# Interface changes in an antibody Fv against a bacterial thioredoxin-dependent peroxiredoxin

The target is a bacterial thioredoxin-dependent peroxiredoxin: MDKVQPITCVATSDLTVNIPDTQGRNIVLYFYPKDATPGCTTEGQDFRDNHQAFVDANSVIYGVSKDDLAKHEKFKAKQEFPFELIADTEGELCEAFGVWQLKKFMGKEYMGIVRSTFVIDANGNVLKSWDKVKVKGHVDEVLAFVKTL

The starting Fv, numbered sequentially along each chain, is: VH: DVQLQESGPSLVKPSQTLSLTCSVTGDSISSGIWSWIRKFPGNRLEYMGYVDDSDDAYYNPSLKSRISITRDTSKNQYYLDLNSVTTEDTATYYCANDDTGYWGQGTLVTVSA VL: DIVLTQSPATLSVTPGNSVSLSCRASQSGDDVVHWYQQKSHESPRLLIKYISVLESGIPSRFRGRGRGTRFRLSINSVETEDFGMYFCQQVTVHFATFGGGTKLEIK

Modelled complex:
């Protein structure tokens, strides 16, 4: 995917979120499997702990999963995330970005979100994407990239 | 081929945290599914949980508030932490690779005052 | 959640005879059921996956069958190396449940 068509999403803090950003910022859009799991918690904390650096690089962070708003609000509050979480309960955003894929556990097949990150400019161009993300070191890599913009 | 080796204390006091290490040789833990299973006296097996190649961990619901499974790919090791143990946590603990079906030798951990 | 009940708890057999081990699930699932063997002083090993698919190196005297809530492991002409514990396992998303095990011992 090279360019995102405009979309409006429901997020935490009673906000609606526009992708691409209508105020000229870059969007760091990260997809994660499920609220409050260890990997998803660590990834969110890494973004949280670097949040000001992303702001300084004219970037806004949004986390995406299929958990509902109530679960997202609880997760955001417990972890003190300074950024919003998008509730993609119907999977439209996950499918548009191709991150809703067949996964396997001990022979059991199931559909799930593949951990991914996208940087999207204000014109909707996908400037960089990371697929099958491993959490350790990832946020630093994303930050280093957005600083080049 | 893949080899797994559990290490850690053999005796833990009630209310403490049980911490075990699984050292893996012959393959990288950077991919695949890496799990912990325990066998109680009386031969009952319990699947405890796993960590995957994206650092997502999933746990037996009965242990969810007490268990943590993590990994360190630079050391090719993954870990079990079980908080607030009781004598009912006395068991042989195994690490295993779910993709290949290989298990470690197991380590007996006794929880006793 | 799913409970797996294995029967009998202990099965005594003379080598050369055939046996059948039962595994019953409390609920029907997607038939992702595996069997493990654990011999004395050894770690468990995967014996059969997907109800009936033998792992590499497992002798053809082992056979799995079943569907829904009822699964069986058969051993034709038991050999002395077959004695030990047998566990069925049902896999669901992100979790697995073992049966209580059947001990196969010499008569």
């Amino acid at each position: 995917m090279d360019k995102v068509q405009p979309i409006t999403c429901v997020a935490t803090s009673d906000l609606t979120v526009n992708i691409p950003d209508t105020q000229g910022r870059n969007i760091v859009l990260y997809f994660y499997p499920k609220d409050a799991t260890p990997g998803c918690t660590t990834e969110g904390q890494d973004f949280r702990d670097n949040h000001q650096a992303f702001v300084d690089a004219n970037s806004v962070i949004y986390g995406v999963s299929k958990d509902d708003l109530a679960k997202h609000e609880k997760f955001k509050a417990k972890q003190e995330f300074p950024f919003e979480l998008i509730a993609d309960t119907e999977g439209e955003l996950c499918e548009a970005f191709g991150v809703w894929q067949l996964k396997k556990f001990m022979g059991k097949e199931y559909m799930g979100i593949v951990r991914s990150t996208f940087v999207i400019d204000a014109n909707g161009n996908v400037l960089k994407s990371w697929d099958k993300v491993k959490v350790k070191g990832h946020v630093d890599e994303v930050l280093a990239f957005v600083k080049t913009l | 081929d893949v080899q797994l080796q559990e290490s850690g204390p053999s005796l833990v006091k009630p209310s403490q945290t049980l911490s075990l290490t699984c050292s893996v040789t012959g393959d990288s833990i950077s991919s695949g599914i890496w799990s912990w299973i325990r066998k109680f006296p009386g031969n009952r097996l319990e699947y405890m949980g796993y960590v995957d190649d994206s650092d997502d961990a999933y746990y037996n619901p009965s242990l969810k508030s007490r268990i943590s499974i993590t990994r360190d790919t630079s050391k090719n090791q993954y870990y079990l932490d079980l908080n607030s143990v009781t004598t009912e946590d006395t068991a042989t603990y195994y690490c295993a690779n779910d993709d290949t079906g290989y298990w470690g030798q197991g380590t007996l951990v006794t929880v006793s005052a | 959640d799913i409970v797996l009940t294995q029967s009998p708890a202990t099965l005594s057999v003379t080598p050369g005879n055939s046996v059948s081990l039962s595994c019953r699930a409390s609920q029907s699932g997607d038939d992702v059921v595996h069997w493990y063997q654990q011999k004395s002083h050894e770690s468990p090993r995967l014996l059969i996956k997907y109800i009936s698919v033998l792992e590499s190196g497992i002798p053809s005297r082992f056979r799995g069958r079943g569907r829904g809530t009822r699964f069986r492991l058969s051993i034709n002409s038991v050999e002395t190396e077959d004695f030990g514990m047998y566990f069925c396992q049902q896999v669901t998303v992100h979790f697995a449940t073992f049966g209580g095990g059947t001990k196969l011992e010499i008569k």

All structures and effects on binding described here are computed predictions rather than measurements.

## Around target Phe105 and Met106

The first design combines heavy I33Q in CDR-H1 with heavy D98N in CDR-H3, and is predicted to bind the target more tightly than the starting Fv. Heavy Ile33 lies against target Phe105, whereas the glutamine that replaces it forms a hydrogen bond to the backbone of target Lys104. Heavy residue 98 contacts target Met106 in either form, but asparagine does so without placing a charge beside a nonpolar side chain. Either effect could account for the gain. Both changes are carried into the template, the best design so far, on which each new design is built.

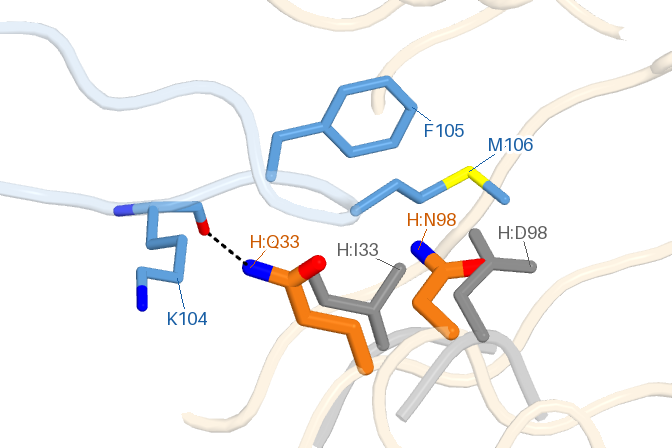
Heavy I33Q and D98N beside target Lys104, Phe105 and Met106, with old side chains in gray, new ones in orange and target residues in blue. The close-ups each come from a single predicted structure, whose polar contacts are dashed; some don't hold up in repeat predictions, and the text doesn't count them.

Light A96P, in CDR-L3, is predicted to be affinity-reducing. The alanine only grazes target Phe105 and Met106, while proline rests against both. Light Val91 also reaches target Lys108, but light Val32 loses its contact with target Gly107. The added packing does not explain the loss; proline may constrain the loop in a way that outweighs it. The template keeps its alanine.

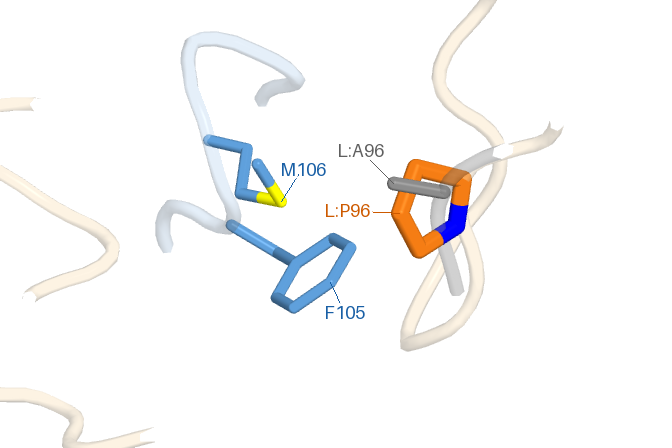
Light A96P beside target Phe105 and Met106.

After heavy Y50L, in CDR-H2, modelled affinity for the target is reduced. Leucine still contacts target Phe105, as tyrosine does, and light His94 gains both a contact with that residue and a hydrogen bond to target Tyr110. No lost contact accounts for the result, but a flat aromatic ring plausibly fits the phenylalanine better than a smaller, branched side chain. Heavy Tyr50 stays.

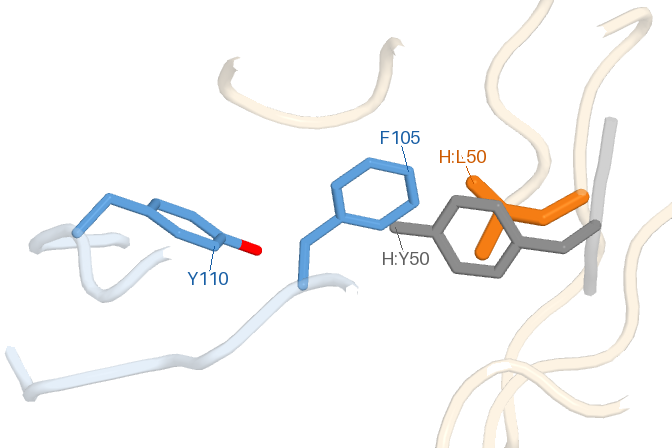
Heavy Y50L with target Phe105 and Tyr110.

## Target Arg115 and the stretch from Phe105 to Tyr110

A design carrying heavy D56F in CDR-H2, heavy N98F in CDR-H3 and light H94W in CDR-L3 is expected to bind far less avidly than the template. In the template, heavy Asp56 forms a salt bridge with target Arg115, heavy Asn98 lies against target Met106, and light His94 meets target Tyr110. The variant cannot be placed reliably on the target, so its contacts are unknown. Loss of the charge pair and crowding by larger rings are both plausible causes, and all three changes are discarded.

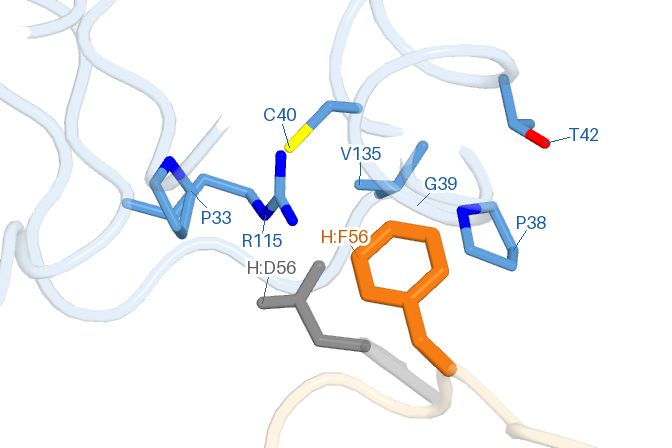
Heavy D56F among target residues including Pro38, Gly39, Cys40 and Arg115.

Heavy Y50W, together with light V91I and F95H in CDR-L3, leaves the predicted strength of the interaction essentially alone. Tryptophan preserves the contact with target Phe105, consistent with a preference for an aromatic ring there. Light Ile91 keeps the valine's contacts with target Phe105 and Met106 and extends to target Lys108, which light Val93 gives up. Light residue 95 stays at the fringe of target Phe105, and light His94 gains a hydrogen bond to target Tyr110. These shifts may offset one another, and the template is retained.

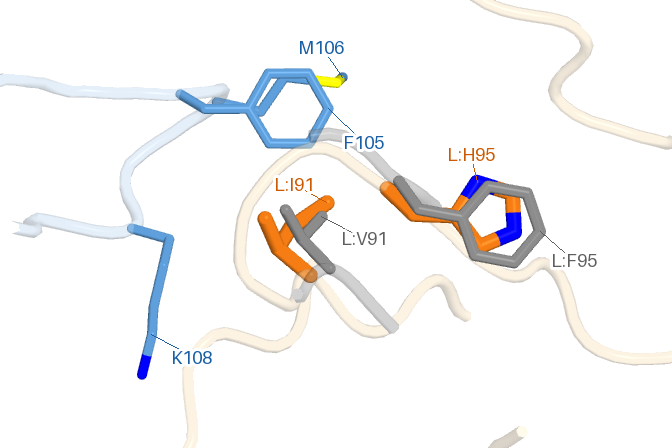
Light V91I and F95H near target Phe105, Met106 and Lys108.

Taken alone, light V93Y in CDR-L3 is predicted to bind less tightly than the template. Valine touches both target Lys108 and Tyr110, whereas tyrosine keeps only the latter contact. A compact nonpolar side chain seems better able to meet the lysine's aliphatic stem and the neighbouring ring at once. The change is not kept.

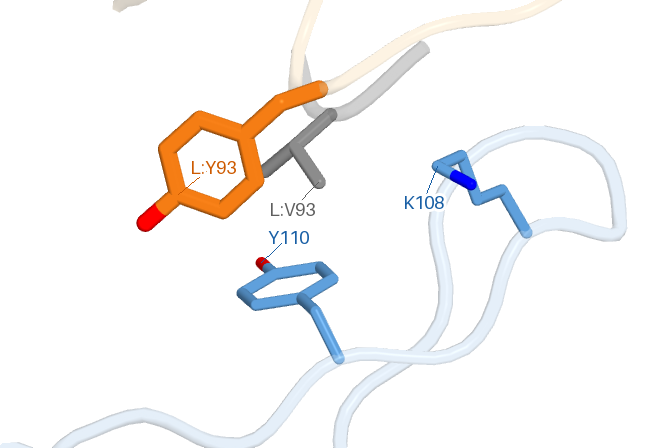
Light V93Y beside target Lys108 and Tyr110.

Light F95D, in the same loop, is classed as affinity-neutral in the prediction. Phenylalanine and aspartate alike make only glancing contact with target Phe105. That a large hydrophobic ring can give way to a small acid suggests that this side chain contributes little to the interface. The template keeps light Phe95.

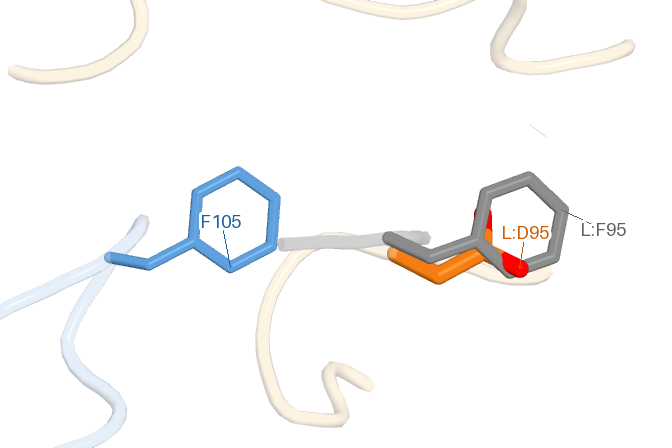
Light F95D near target Phe105.

Computed affinity falls when light D30W, in CDR-L1, is combined with light V93A. Light Asp30 forms a salt bridge with target Lys108, while tryptophan finds no stable partner on the target, although light Asp31 takes over the charge pair. Light Ala93 still touches target Tyr110 but no longer reaches the lysine. Both changes thus disturb the surroundings of target Lys108, and their shares of the loss cannot be separated. Neither is carried forward.

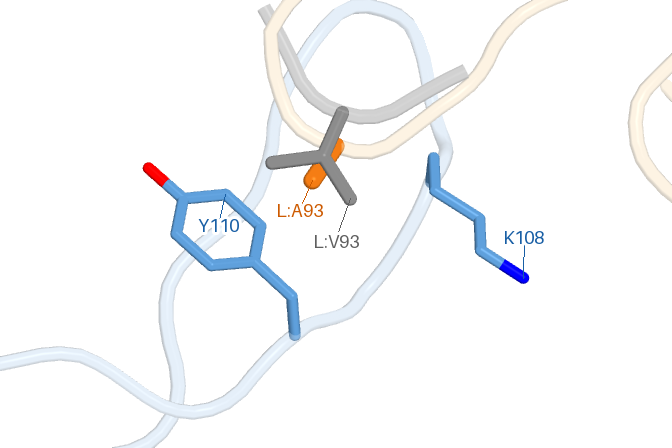
Light V93A beside target Lys108 and Tyr110.

## The CDR-H2 and CDR-L3 contacts

Heavy Y58H in CDR-H2, with light V91F and F95L, gives a design expected to bind far less avidly than the template. In the template, heavy Tyr58 only brushes target Pro33 and light Phe95 is similarly peripheral, but light Val91 sits directly against target Phe105 and Met106. No dependable binding arrangement emerges for the variant. Crowding by a phenyl ring at light position 91 is a reasonable suspicion, though that change is not isolated. The template stands.

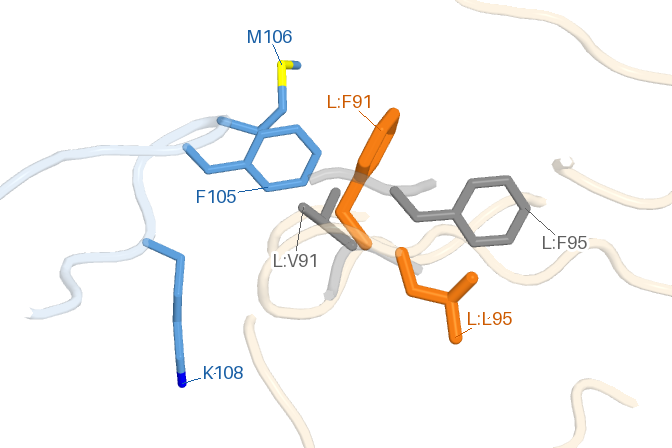
Light V91F and F95L with target Phe105, Met106 and Lys108.

The combination of heavy Y50K and D53T in CDR-H2 with light V91L greatly weakens the predicted interaction. Heavy Asp53 has only slight contact with target Lys134 in the template, whereas heavy Tyr50 and light Val91 both rest on target Phe105. The variant's position is too uncertain for new contacts to be assigned. Lysine would put a charge against a hydrophobic ring, and leucine lacks the β-branching shared by valine and isoleucine, so either could be responsible. None of the changes is kept.

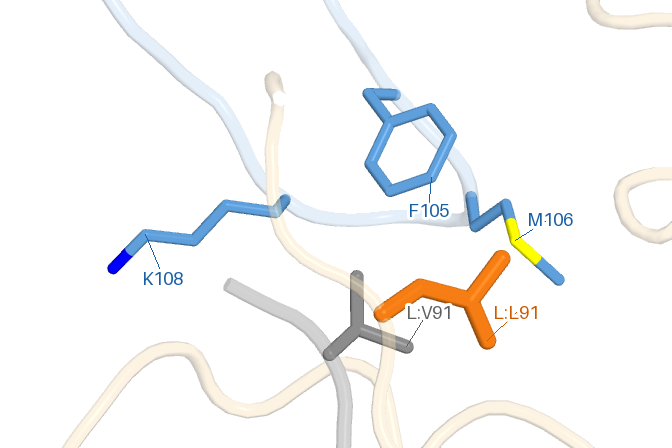
Light V91L, laid onto the template's pose, with target Phe105, Met106 and Lys108.

Taken together, heavy Y50N, light V91L and light V93Y are predicted to make binding much less tight. The original residues cover target Phe105, Met106, Lys108 and Tyr110 between them, and their replacements yield no reliable complex. Light V93Y is already unfavorable alone, and a small polar asparagine is probably a poor substitute for heavy Tyr50. The leucine's role remains unresolved, since both designs containing it also lose that tyrosine. The template is unchanged.

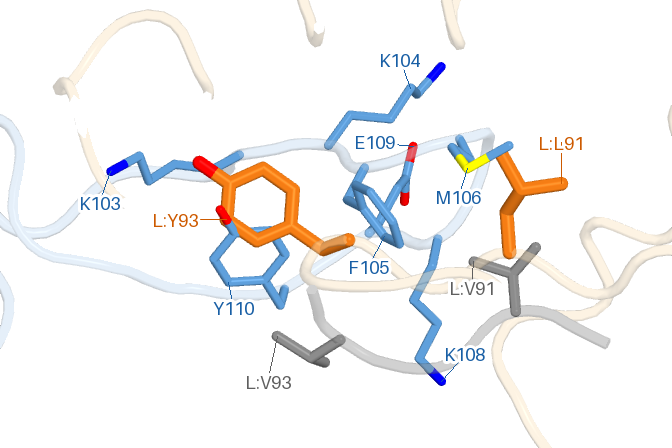
Light V93Y and V91L, laid onto the template's pose, along target Lys103 to Tyr110.

Light T92F, in CDR-L3, is computed to be affinity-neutral. Threonine only skims target Phe105 and Lys108, and the larger phenylalanine does no more. Unlike its two neighbours in the loop, this position appears poorly placed to pack against the target. The change is not adopted.

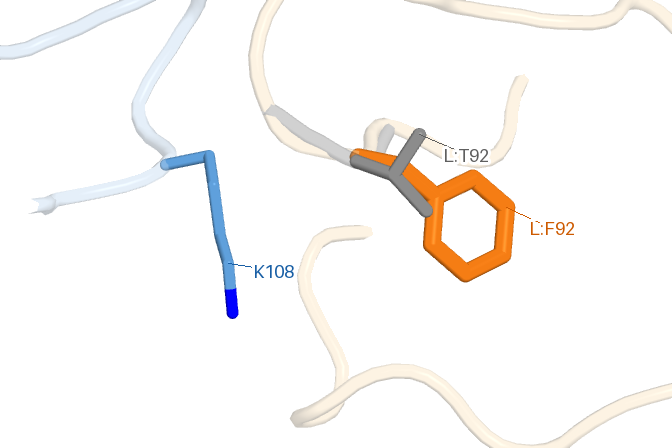
Light T92F near target Lys108.

After heavy D53S, in CDR-H2, predicted affinity is about the same. Aspartate and serine both have marginal contact with target Lys134, which suggests that the negative charge does little in this template. Heavy Asp53 is retained.

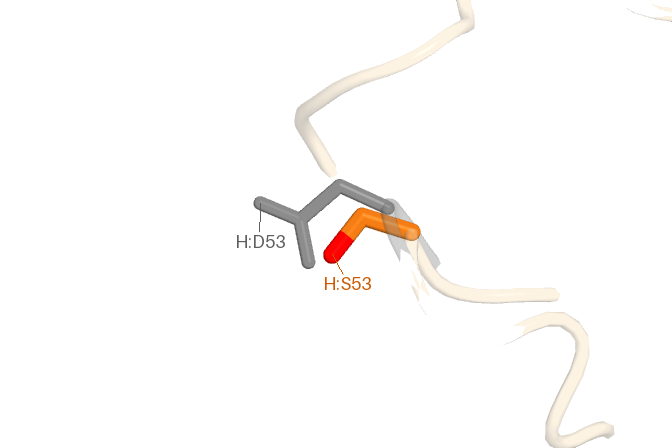
Heavy D53S, with no target residue close enough to be drawn.

A design with heavy S54I in CDR-H2, heavy G101L in CDR-H3 and light T92E is expected to bind more avidly than the template. Heavy Ser54 scarcely reaches target Arg115, Val133 and Val135, while isoleucine lies along target Lys132, Val133 and Lys134. Heavy Gly101 has no persistent contact, but leucine reaches target Met106. Light Glu92 remains as peripheral as the threonine.

Nearby, heavy Asp53 gains a salt bridge with target Lys132, and heavy Asp55 both packs and pairs its charge with target Lys134. Heavy Ser30 loses its backbone hydrogen bond to the latter, and light Val32 leaves target Gly107. The new nonpolar packing and charge pairs are likely sources of the gain, though no single change can be credited. All three enter the template.

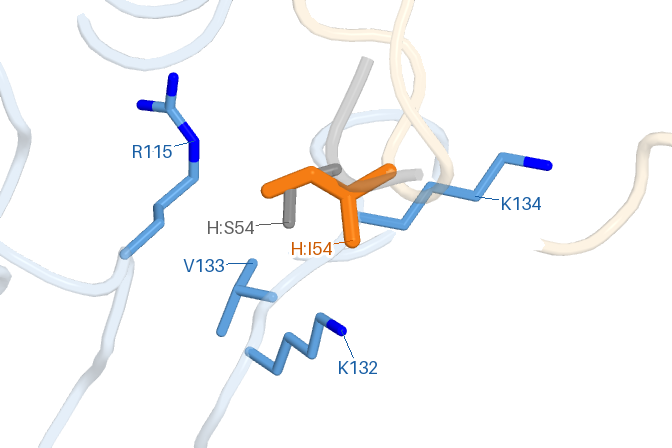
Heavy S54I with target Arg115, Lys132, Val133 and Lys134.

Heavy A57P, also in CDR-H2, strengthens the modelled interaction. Alanine hardly meets target Pro38, whereas the proline ring settles against it. The gain comes even though heavy Asp55 loses its packing and salt bridge with target Lys134. Contact between the two rings, perhaps helped by a stiffer loop, appears to outweigh that loss, and the change is kept.

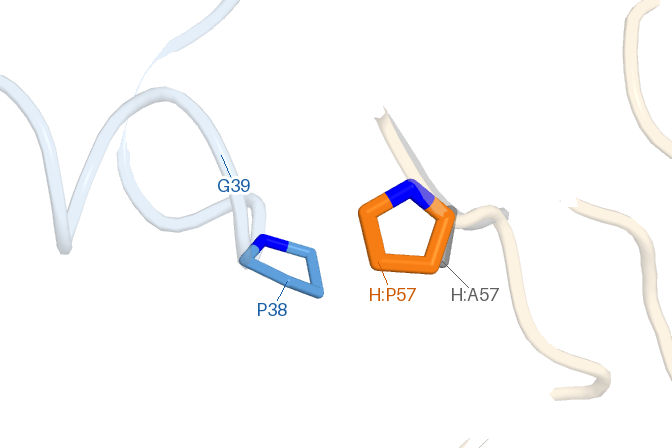
Heavy A57P beside target Pro38 and Gly39.

## The interface as a whole

The best design carries heavy I33Q, S54I, A57P, D98N and G101L with light T92E. It is predicted to bind far better than the starting Fv, and its interface is modelled with confidence.

Its sequence is: VH: DVQLQESGPSLVKPSQTLSLTCSVTGDSISSGQWSWIRKFPGNRLEYMGYVDDIDDPYYNPSLKSRISITRDTSKNQYYLDLNSVTTEDTATYYCANNDTLYWGQGTLVTVSA VL: DIVLTQSPATLSVTPGNSVSLSCRASQSGDDVVHWYQQKSHESPRLLIKYISVLESGIPSRFRGRGRGTRFRLSINSVETEDFGMYFCQQVEVHFATFGGGTKLEIK

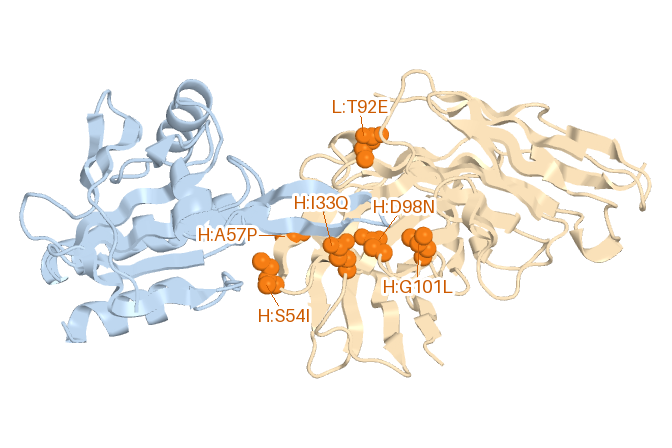
The final complex, with the target in pale blue, the binder in pale orange and side chains that differ from the start as orange spheres.

The predictions favor a binder that surrounds target Phe105 and Met106 with uncharged side chains: aromatic rings at heavy positions 47 and 50, heavy Asn98 and Leu101, and a β-branched residue at light position 91. Heavy Gln33, light His34 and light Tyr50 add hydrogen bonds to the backbone of target Lys104, Met106 and Gly107, respectively. Compact light Val93 spans target Lys108 and Tyr110, with light His94 also meeting the tyrosine.

Elsewhere they favor nonpolar packing, by heavy Ile54 along target Lys132 to Lys134 and by heavy Pro57 and Tyr59 on target Pro38. Acids complement the target's basic residues, with heavy Asp53, heavy Asp56 and light Asp30 pairing with target Lys132, Arg115 and Lys108, respectively. Light positions 92 and 95 appear tolerant. The predictions argue against a nonaromatic residue at heavy position 50, tyrosine at light position 93 and proline at light position 96. Less certainly, because the evidence comes from combined changes, they also disfavor leucine or phenylalanine at light position 91 and bulky rings in place of heavy Asp56 or light Asp30.